The target is a DUF2249 domain-containing protein from an unclassified Sulfurospirillum.

Target sequence: MSELKQEIKVEGATVAFYTYKENDFEVIEFDSSSCVPPEPMINAMLGLELLKHSQMKLVMINHRSPVGLYPKIAEHFQTKESVLADGRVKVEVFYKEGVSDKADLSDKSCNG

Starting nanobody, numbered sequentially along the chain: QVQLQESGGGLVQPGGSLRLSCAASGRTFNINLMSWFRQAPGKEREFVAVALKVRGLTFYADSVQGRFTVSRDDAKNTVYLQMNSLKPEDTAVYYCAIAIQVAPLVFDYYWGQGTQVTVSS

A model of the two together, with the target as the first chain:
């Protein structure tokens, strides 16, 4: 069953981005499998800016494991990597437990 | 056609600094990315730094973060790389590259000829 994906505009991106719902998550997805360095990293970092709370995740489709990305995001994000049927790599990026609470609060709303 | 010319390479002692420049000429409007790569002998070309047109964003390889600064001057179609605290492992040919947006999400890529940076006592 295919999910309805809605294209969204991401300023500075070099590929199209899509949003959809999957189970309890709002997903931001892009495919960098045809990109050259540093574009996969650029697009991933831009996509991570769109994650507003712990029920959102970034999905990156790439031609190989994005080993250069992992150390850049490890402070706040956890990742799950899998291999697709066509040999491409799928990386899911989530806020780390506890950090997602801080990210949710990083909206910087000081009501008072 | 687009031509890229790097300059500013040379020999420097460890801990020293160099500033590279790369000027783009020809059909150079809509330069989305201005990048630096490097290639040491016997190694693959690796990403060093990139300056995006959008919001002045910059990104760096981990190995140079905090030591190198990339900047761009769009009026001159020129990208710079300020390299501080240089180490012997920074020795490489440094290449400038640009991505020119020719349509929505469609880019043409161009590379310079390279400039040698050697960090040695």
């Amino acid at each position: 069953m295919s999910e309805l994906k809605q294209e969204i505009k991401v300023e500075g991106a070099t590929v199209a981005f899509y949003t959809y719902k999957e189970n309890d998550f709002e997903v931001i997805e892009f495919d960098s499998s045809s990109c050259v360095p540093p574009e996969p990293m650029i697009n991933a970092m831009l996509g991570l800016e769109l994650l507003k709370h712990s029920q959102m995740k970034l999905v990156m489709i790439n031609h190989r494991s994005p080993v250069g990305l992992y150390p850049k995001i490890a402070e706040h994000f956890q990742t799950k990597e899998s291999v697709l049927a066509d040999g491409r790599v799928k990386v899911e990026v989530f806020y780390k437990e506890g950090v997602s609470d801080k990210a949710d609060l990083s909206d910087k709303s000081c009501n008072g | 056609q687009v031509q890229l010319q790097e300059s500013g390479g040379g020999l420097v002692q460890p801990g020293g600094s160099l500033r590279l420049s790369c000027a783009a000429s020809g059909r150079t409007f809509n330069i989305n990315l201005m990048s630096w790569f490097r290639q040491a002998p016997g190694k693959e070309r690796e990403f060093v730094a990139v300056a995006l047109k959008v919001r002045g964003l910059t990104f760096y390889a981990d190995s140079v973060q905090g030591r190198f600064t990339v900047s761009r001057d769009d009026a001159k179609n020129t990208v710079y790389l300020q390299m501080n605290s240089l180490k012997p492992e920074d020795t490489a040919v440094y290449y400038c590259a640009i991505a020119i947006q020719v349509a929505p999400l469609v880019f043409d890529y161009y590379w310079g000829q390279g400039t040698q940076v050697t960090v040695s006592s």

Every structure and binding effect described here is computed, not measured.

Is the Arg55→Lys + Phe59→Ile variant expected to bind worse than the starting nanobody? Yes, worse. In CDR2, Arg55 forms salt bridges with the target's Glu11 and Glu49, whereas the shorter lysine finds no lasting partner. Ile59 keeps Phe59's contacts with target Met41 and Ile42 but loses Met45. Either mutation could be responsible. The starting nanobody remains the template, the best design so far, on which each trial builds.

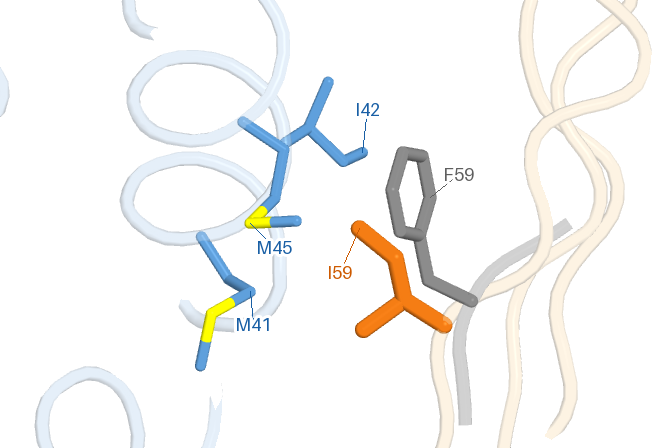
Phe59→Ile beside target Met41, Ile42 and Met45, with the old side chain gray, the new one orange and target residues blue. In every panel, a dashed line is a polar contact in that particular model; the description keeps to bonds found in a majority of the models.

What does Val50→Arg + Phe59→Tyr do to predicted binding? It impairs binding greatly, and no reliable bound arrangement emerges. Val50, in CDR2, sits against the target's Pro38 and Ile42, a nonpolar spot that probably suits a long, charged side chain poorly.

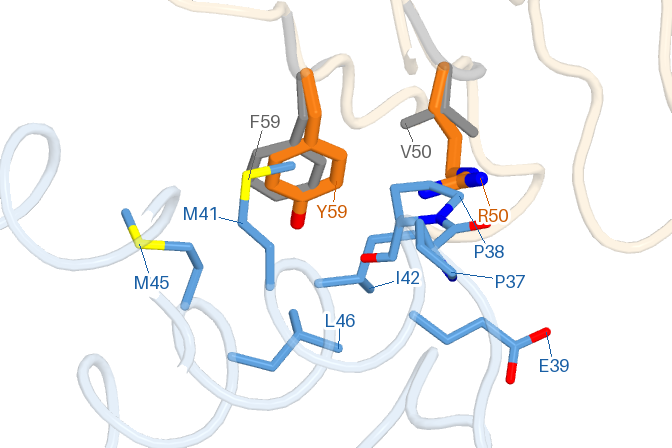
Val50→Arg + Phe59→Tyr overlaid on the earlier pose, near target Pro38, Met41, Ile42 and Met45.

How does Val50→Tyr change modelled binding? It erodes binding severely, again leaving the docking uncertain. Since an uncharged ring also fares badly, space at binder position 50 appears limited.

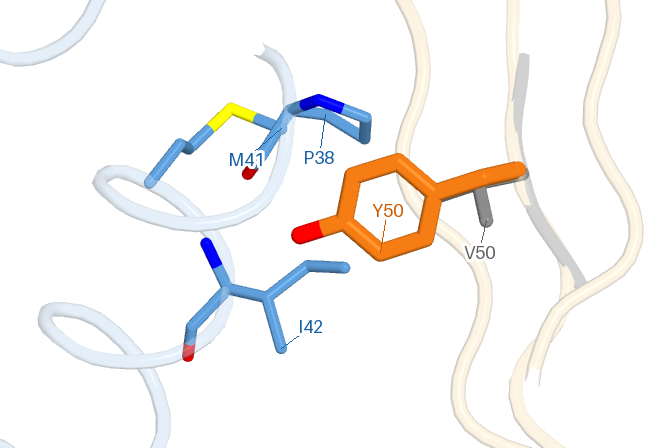
Val50→Tyr overlaid on the earlier pose, near target Pro38, Met41 and Ile42.

Is the Leu57→Arg variant predicted to bind less or more avidly than the template? Less avidly. Leu57, in CDR2, only grazes the target's Leu46, while arginine makes a salt bridge with target Glu49. That apparent gain does not explain the decline.

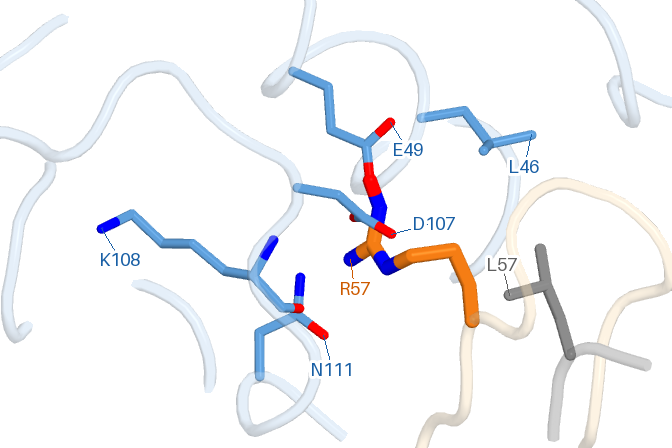
Leu57→Arg near target Leu46 and Glu49.

Does Leu33→Phe + Arg55→Tyr + Phe59→Tyr strengthen or weaken the modelled complex? It strengthens it, and this becomes the template. In CDR1, Phe33 adds the target's Pro38 to leucine's contacts with Glu39 and Ile42. Tyr55 trades the salt bridges for packing against target Leu46 and Glu49, and Tyr59 lies against target Met41 and Lys72. Broader packing may help, but no single mutation can take the credit.

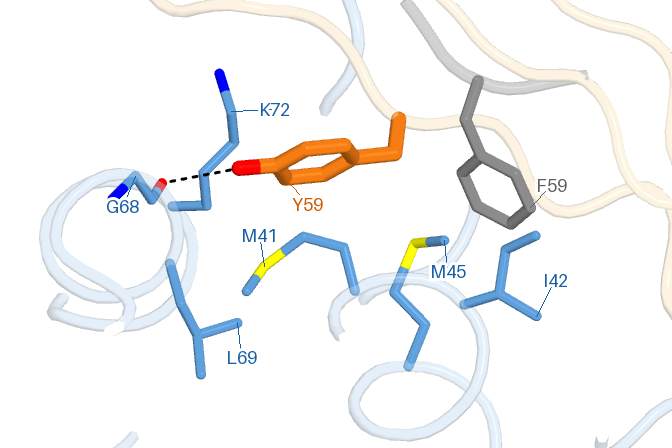
Phe59→Tyr among target Met41, Ile42, Met45 and Lys72.

Is Leu52→Ala + Leu105→Phe predicted to compromise binding? No, binding is about the same, and the template stays. Alanine gives up the CDR2 leucine's contacts with target Ile42, Met45 and Leu46, although binder Leu57 now reaches Leu46. In CDR3, Phe105 covers target Thr14, Val15 and Ala16, as leucine does. A loss and a gain may cancel.

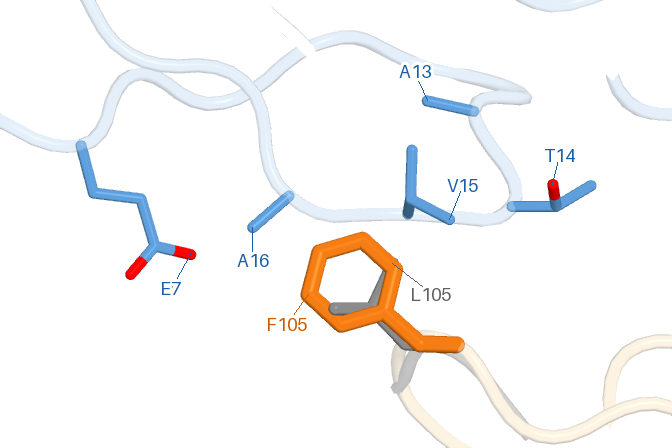
Leu105→Phe beside target Thr14, Val15 and Ala16.

Is the Phe33→Tyr variant expected to bind worse? No, better, and it becomes the template. The ring still rests on the target's Pro38, Glu39 and Ile42, and there is now a hydrogen bond to Glu39. The added hydroxyl, a good partner for a carboxylate, is the likely reason.

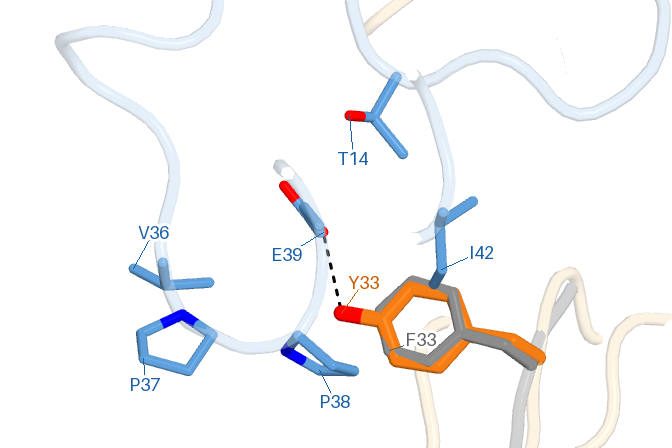
Phe33→Tyr beside target Pro38, Glu39 and Ile42.

What does Tyr33→Leu + Leu57→Tyr + Phe107→Gln do to predicted binding? It impairs binding greatly, and the nanobody shifts on the target. Residue 33 leaves the target's Pro38, Glu39 and Ile42 for Leu46 and Glu49. Tyr57 moves toward target Ile73, His76 and Phe77, and CDR3 residue 107 exchanges target Thr14 for Leu50. The new contacts apparently cannot replace the old ones.

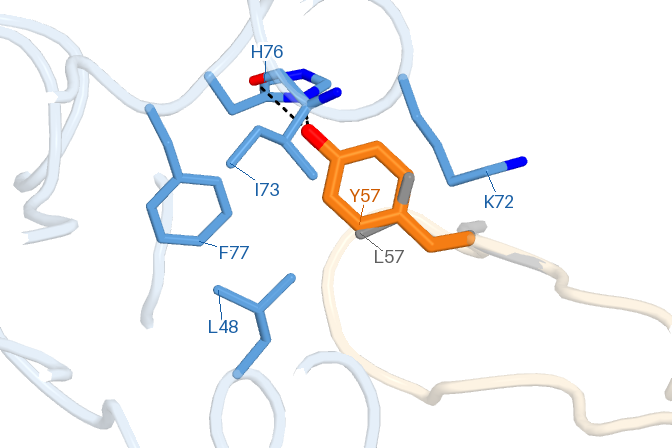
Leu57→Tyr near target Ile73, His76 and Phe77, with the old binder overlaid on the new pose.

How does Tyr33→Ile + Tyr59→Phe change modelled binding? It erodes binding sharply. Ile33 touches only the target's Ile42, losing Pro38 and the hydrogen bond to Glu39. Phe59 lacks Tyr59's hydrogen bond to the backbone of target Gly68. This trial alone cannot separate the two losses.

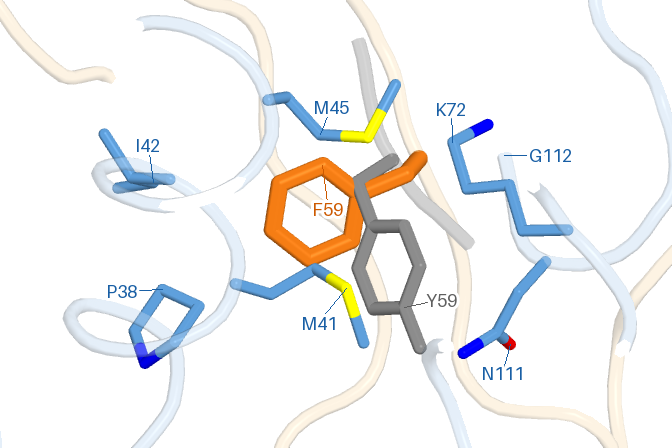
Tyr59→Phe near target Met41, Ile42, Met45 and Lys72.

With Tyr59→Phe alone, is the nanobody predicted to bind less or more avidly? About equally, so Tyr59 stays. Phenylalanine loses the bond to target Gly68 but packs against Pro38, Met41, Ile42 and Lys72. The hydroxyl seems dispensable here, which points to Ile33 as the previous trial's problem.

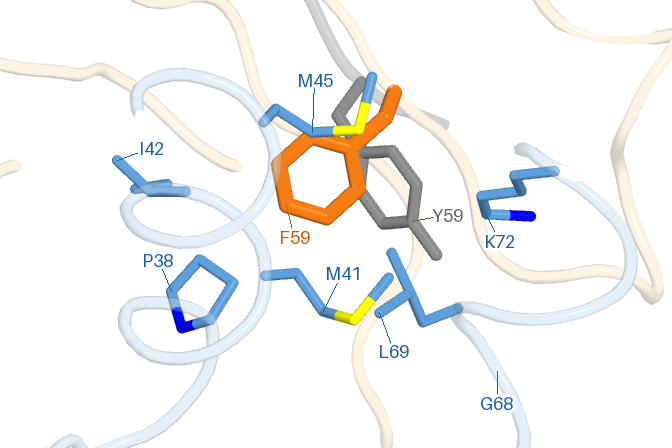
Tyr59→Phe among target Pro38, Met41, Ile42, Gly68 and Lys72.

Does Asn32→Arg + Leu105→Ile strengthen or weaken the modelled complex? It weakens it greatly. In CDR1, Asn32 hydrogen-bonds to the backbone of target Gly12, and arginine swaps this for a salt bridge with Glu11. Ile105 keeps target Thr14 and Val15 but misses Ala16. Either change could loosen the hold on this target loop.

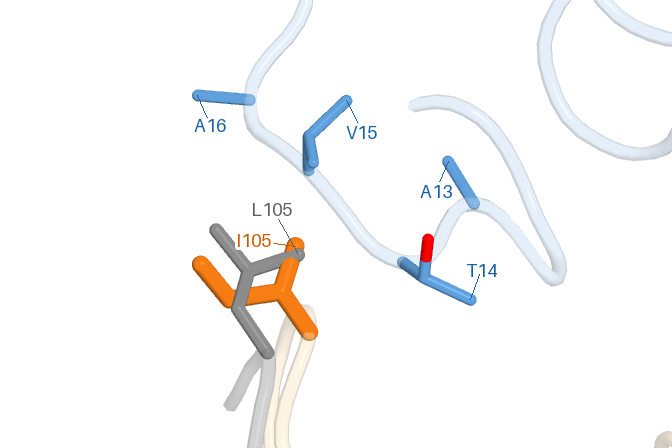
Leu105→Ile beside target Thr14, Val15 and Ala16.

Is Tyr55→Arg + Leu57→Arg predicted to compromise binding? No, it strengthens binding, and the variant becomes the template. Packing by Tyr55 and Leu57 gives way to salt bridges: Arg55 pairs with the target's Glu11 and Glu49, and Arg57 also pairs with Glu49. Charge matching plausibly helps. Yet the same two arginines fared worse before the binder had Tyr33 and Tyr59, so the benefit seems to depend on context.

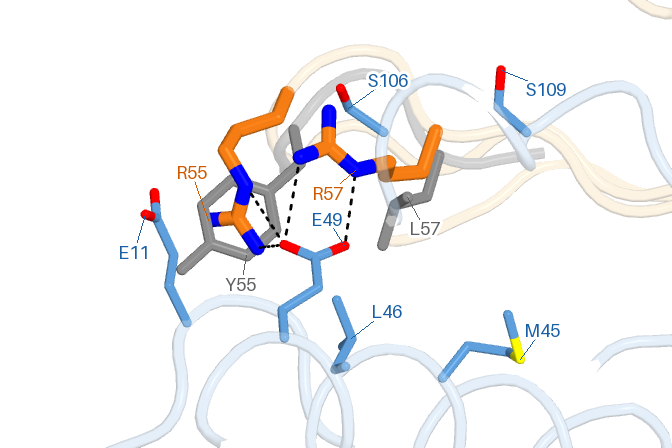
Tyr55→Arg + Leu57→Arg near target Glu11, Leu46 and Glu49.

Is the Tyr33→Phe + Tyr59→Phe + Val106→Arg variant expected to bind worse? Yes, much worse. Phe33 loses the hydrogen bond to target Glu39, and binder Tyr109 stops packing against that glutamate. Phe59 keeps target Met41 and Met45, while CDR3 residue 106 makes no lasting contact in either form. The poorer hold on Glu39 probably contributes, though a cost from Arg106 cannot be excluded.

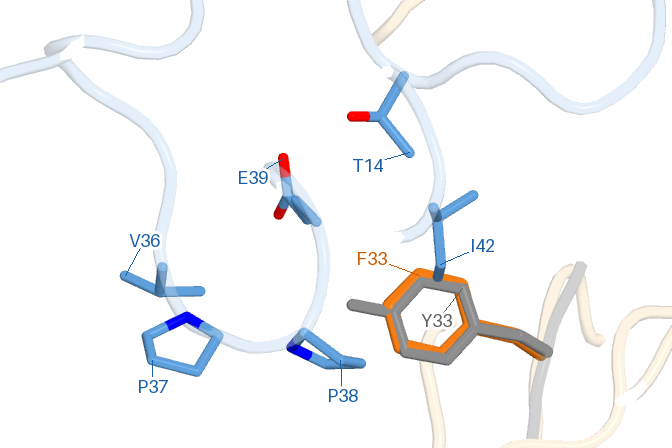
Tyr33→Phe beside target Pro38, Glu39 and Ile42.

What does Leu52→Val do to predicted binding? It impairs binding. Leucine spans the target's Ile42 and Leu46, but the shorter valine reaches only Ile42. Lost nonpolar contact may be the cost. Alanine was tolerated here earlier, but in another template and alongside Phe105, which may have compensated.

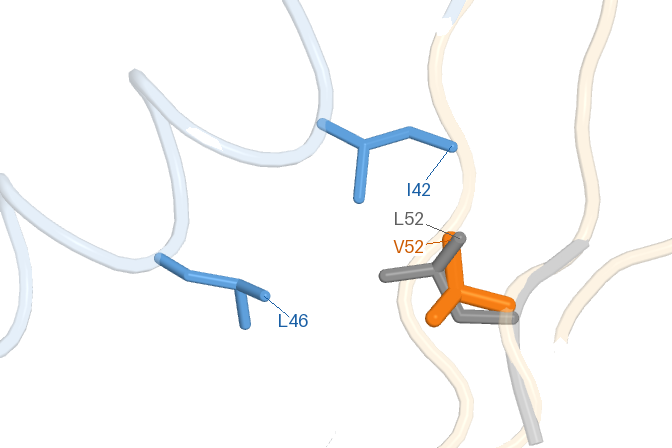
Leu52→Val beside target Ile42 and Leu46.

How does Arg57→Gly + Leu105→Asn + Tyr109→Val change modelled binding? It erodes binding severely. Glycine removes a salt bridge to target Glu49, and polar Asn105 retains only Val15 of the target loop. In CDR3, Tyr109 packs against target Val36 and hydrogen-bonds to Glu39, whereas valine merely brushes Glu39. Three regions lose contact together, so their shares are unknown.

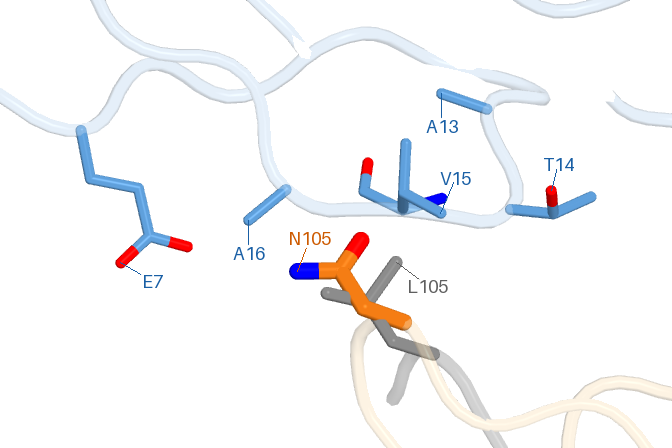
Leu105→Asn beside target Thr14, Val15 and Ala16.

Is the Tyr33→Trp + Arg57→Gly + Tyr59→Arg variant predicted to bind less or more avidly? Far less avidly. Trp33 preserves tyrosine's contacts, including a hydrogen bond to target Glu39, and Arg59 still lies on target Met41 and Met45. The visible losses are residue 57's salt bridge and binder Leu52's contact with target Leu46. Placing a charge against methionines may also be costly.

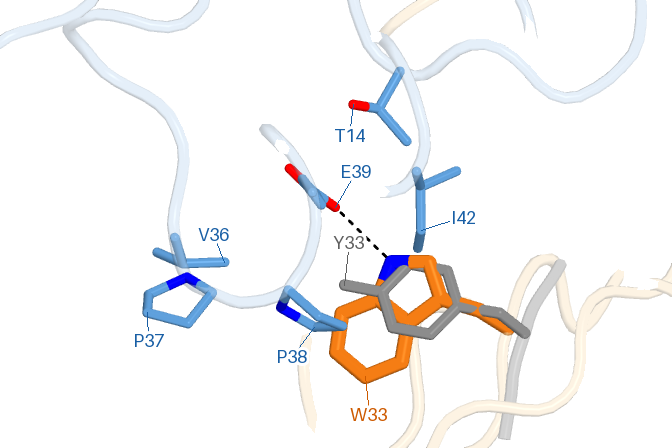
Tyr33→Trp beside target Pro38, Glu39 and Ile42.

Does Tyr33→His + Tyr59→Trp strengthen or weaken the modelled complex? It weakens it. His33 keeps the ring packing but not the hydrogen bond to target Glu39, and binder Val50 loses target Ile42. Trp59 extends beyond the two methionines to the target's Ile42, Ser106 and Asp107. The wider contact does not appear to offset the losses.

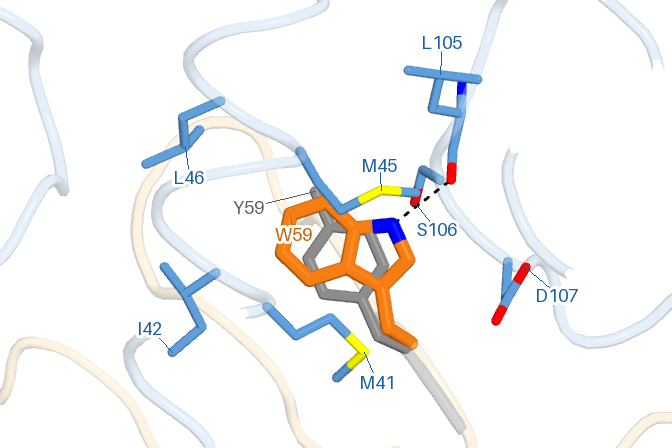
Tyr59→Trp near target Met41, Ile42, Met45, Ser106 and Asp107.

Is Tyr33→Ile predicted to compromise binding? Yes, severely. Isoleucine keeps only the target's Ile42, giving up Pro38 and Glu39. Binder Val50 and Leu52 also lose their contacts with target Ile42 and Leu46, respectively. This single mutation suggests that Tyr33 both grips the target and helps seat CDR2.

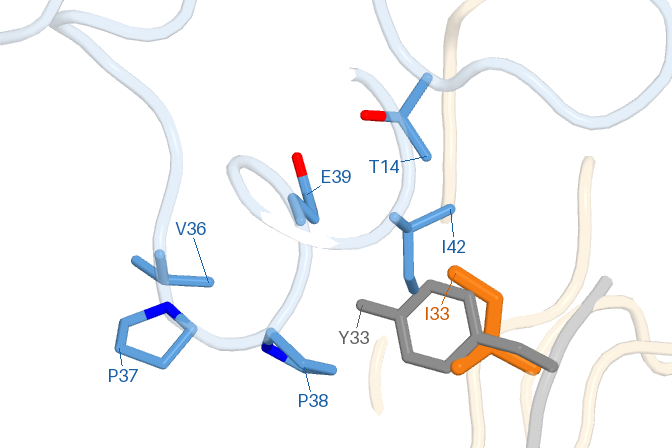
Tyr33→Ile beside target Pro38, Glu39 and Ile42.

Is the Tyr59→Ser + Leu105→Thr variant expected to bind worse? Yes, worse. Serine keeps target Met45 but loses Met41, as does the binder's framework residue Phe47. Thr105 no longer reaches target Ala16. Both smaller, polar side chains probably cover these nonpolar surfaces less well.

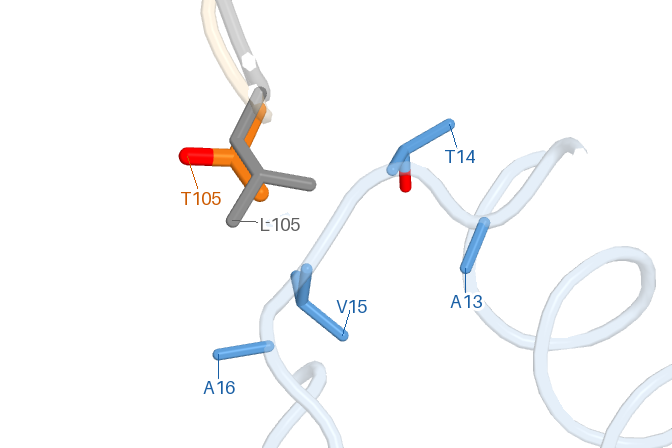
Leu105→Thr beside target Thr14, Val15 and Ala16.

The best design overall is the last template, which differs from the start by Leu33→Tyr + Leu57→Arg + Phe59→Tyr. It is predicted to bind far better than the starting nanobody, with a confidently modelled interface.

Its sequence: QVQLQESGGGLVQPGGSLRLSCAASGRTFNINYMSWFRQAPGKEREFVAVALKVRGRTYYADSVQGRFTVSRDDAKNTVYLQMNSLKPEDTAVYYCAIAIQVAPLVFDYYWGQGTQVTVSS

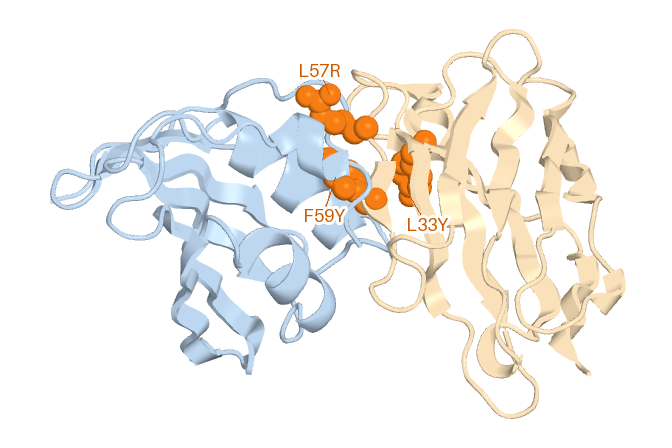
The whole final complex, with the target pale blue, the binder pale orange and side chains that differ from the start as orange spheres.

The predictions favor tyrosine at binder position 33, where a ring covers the target's Pro38 and Ile42 and a hydroxyl can bond to Glu39. Binder Tyr109 holds the same glutamate. Around them, the models favor nonpolar packing: a compact valine at 50, leucine at 52 to reach target Leu46, and tyrosine or phenylalanine at 59 over target Met41 and Met45. Framework residues Phe37 and Phe47 add contacts with the target's Pro37, Pro38 and Met41.

At binder position 105, leucine, or perhaps phenylalanine, spans target Thr14 through Ala16. Arginines at 55 and 57 suit the target's Glu11 and Glu49, though their predicted benefit appears only with Tyr33 and Tyr59 in place.

The predictions argue against bulk at binder position 50, an aliphatic side chain at 33 and valine at 52. Less certainly, because these mutations come only in combinations, they disfavor glycine at 57 and small polar residues at 59 or 105. An extra salt bridge does not by itself ensure better predicted binding.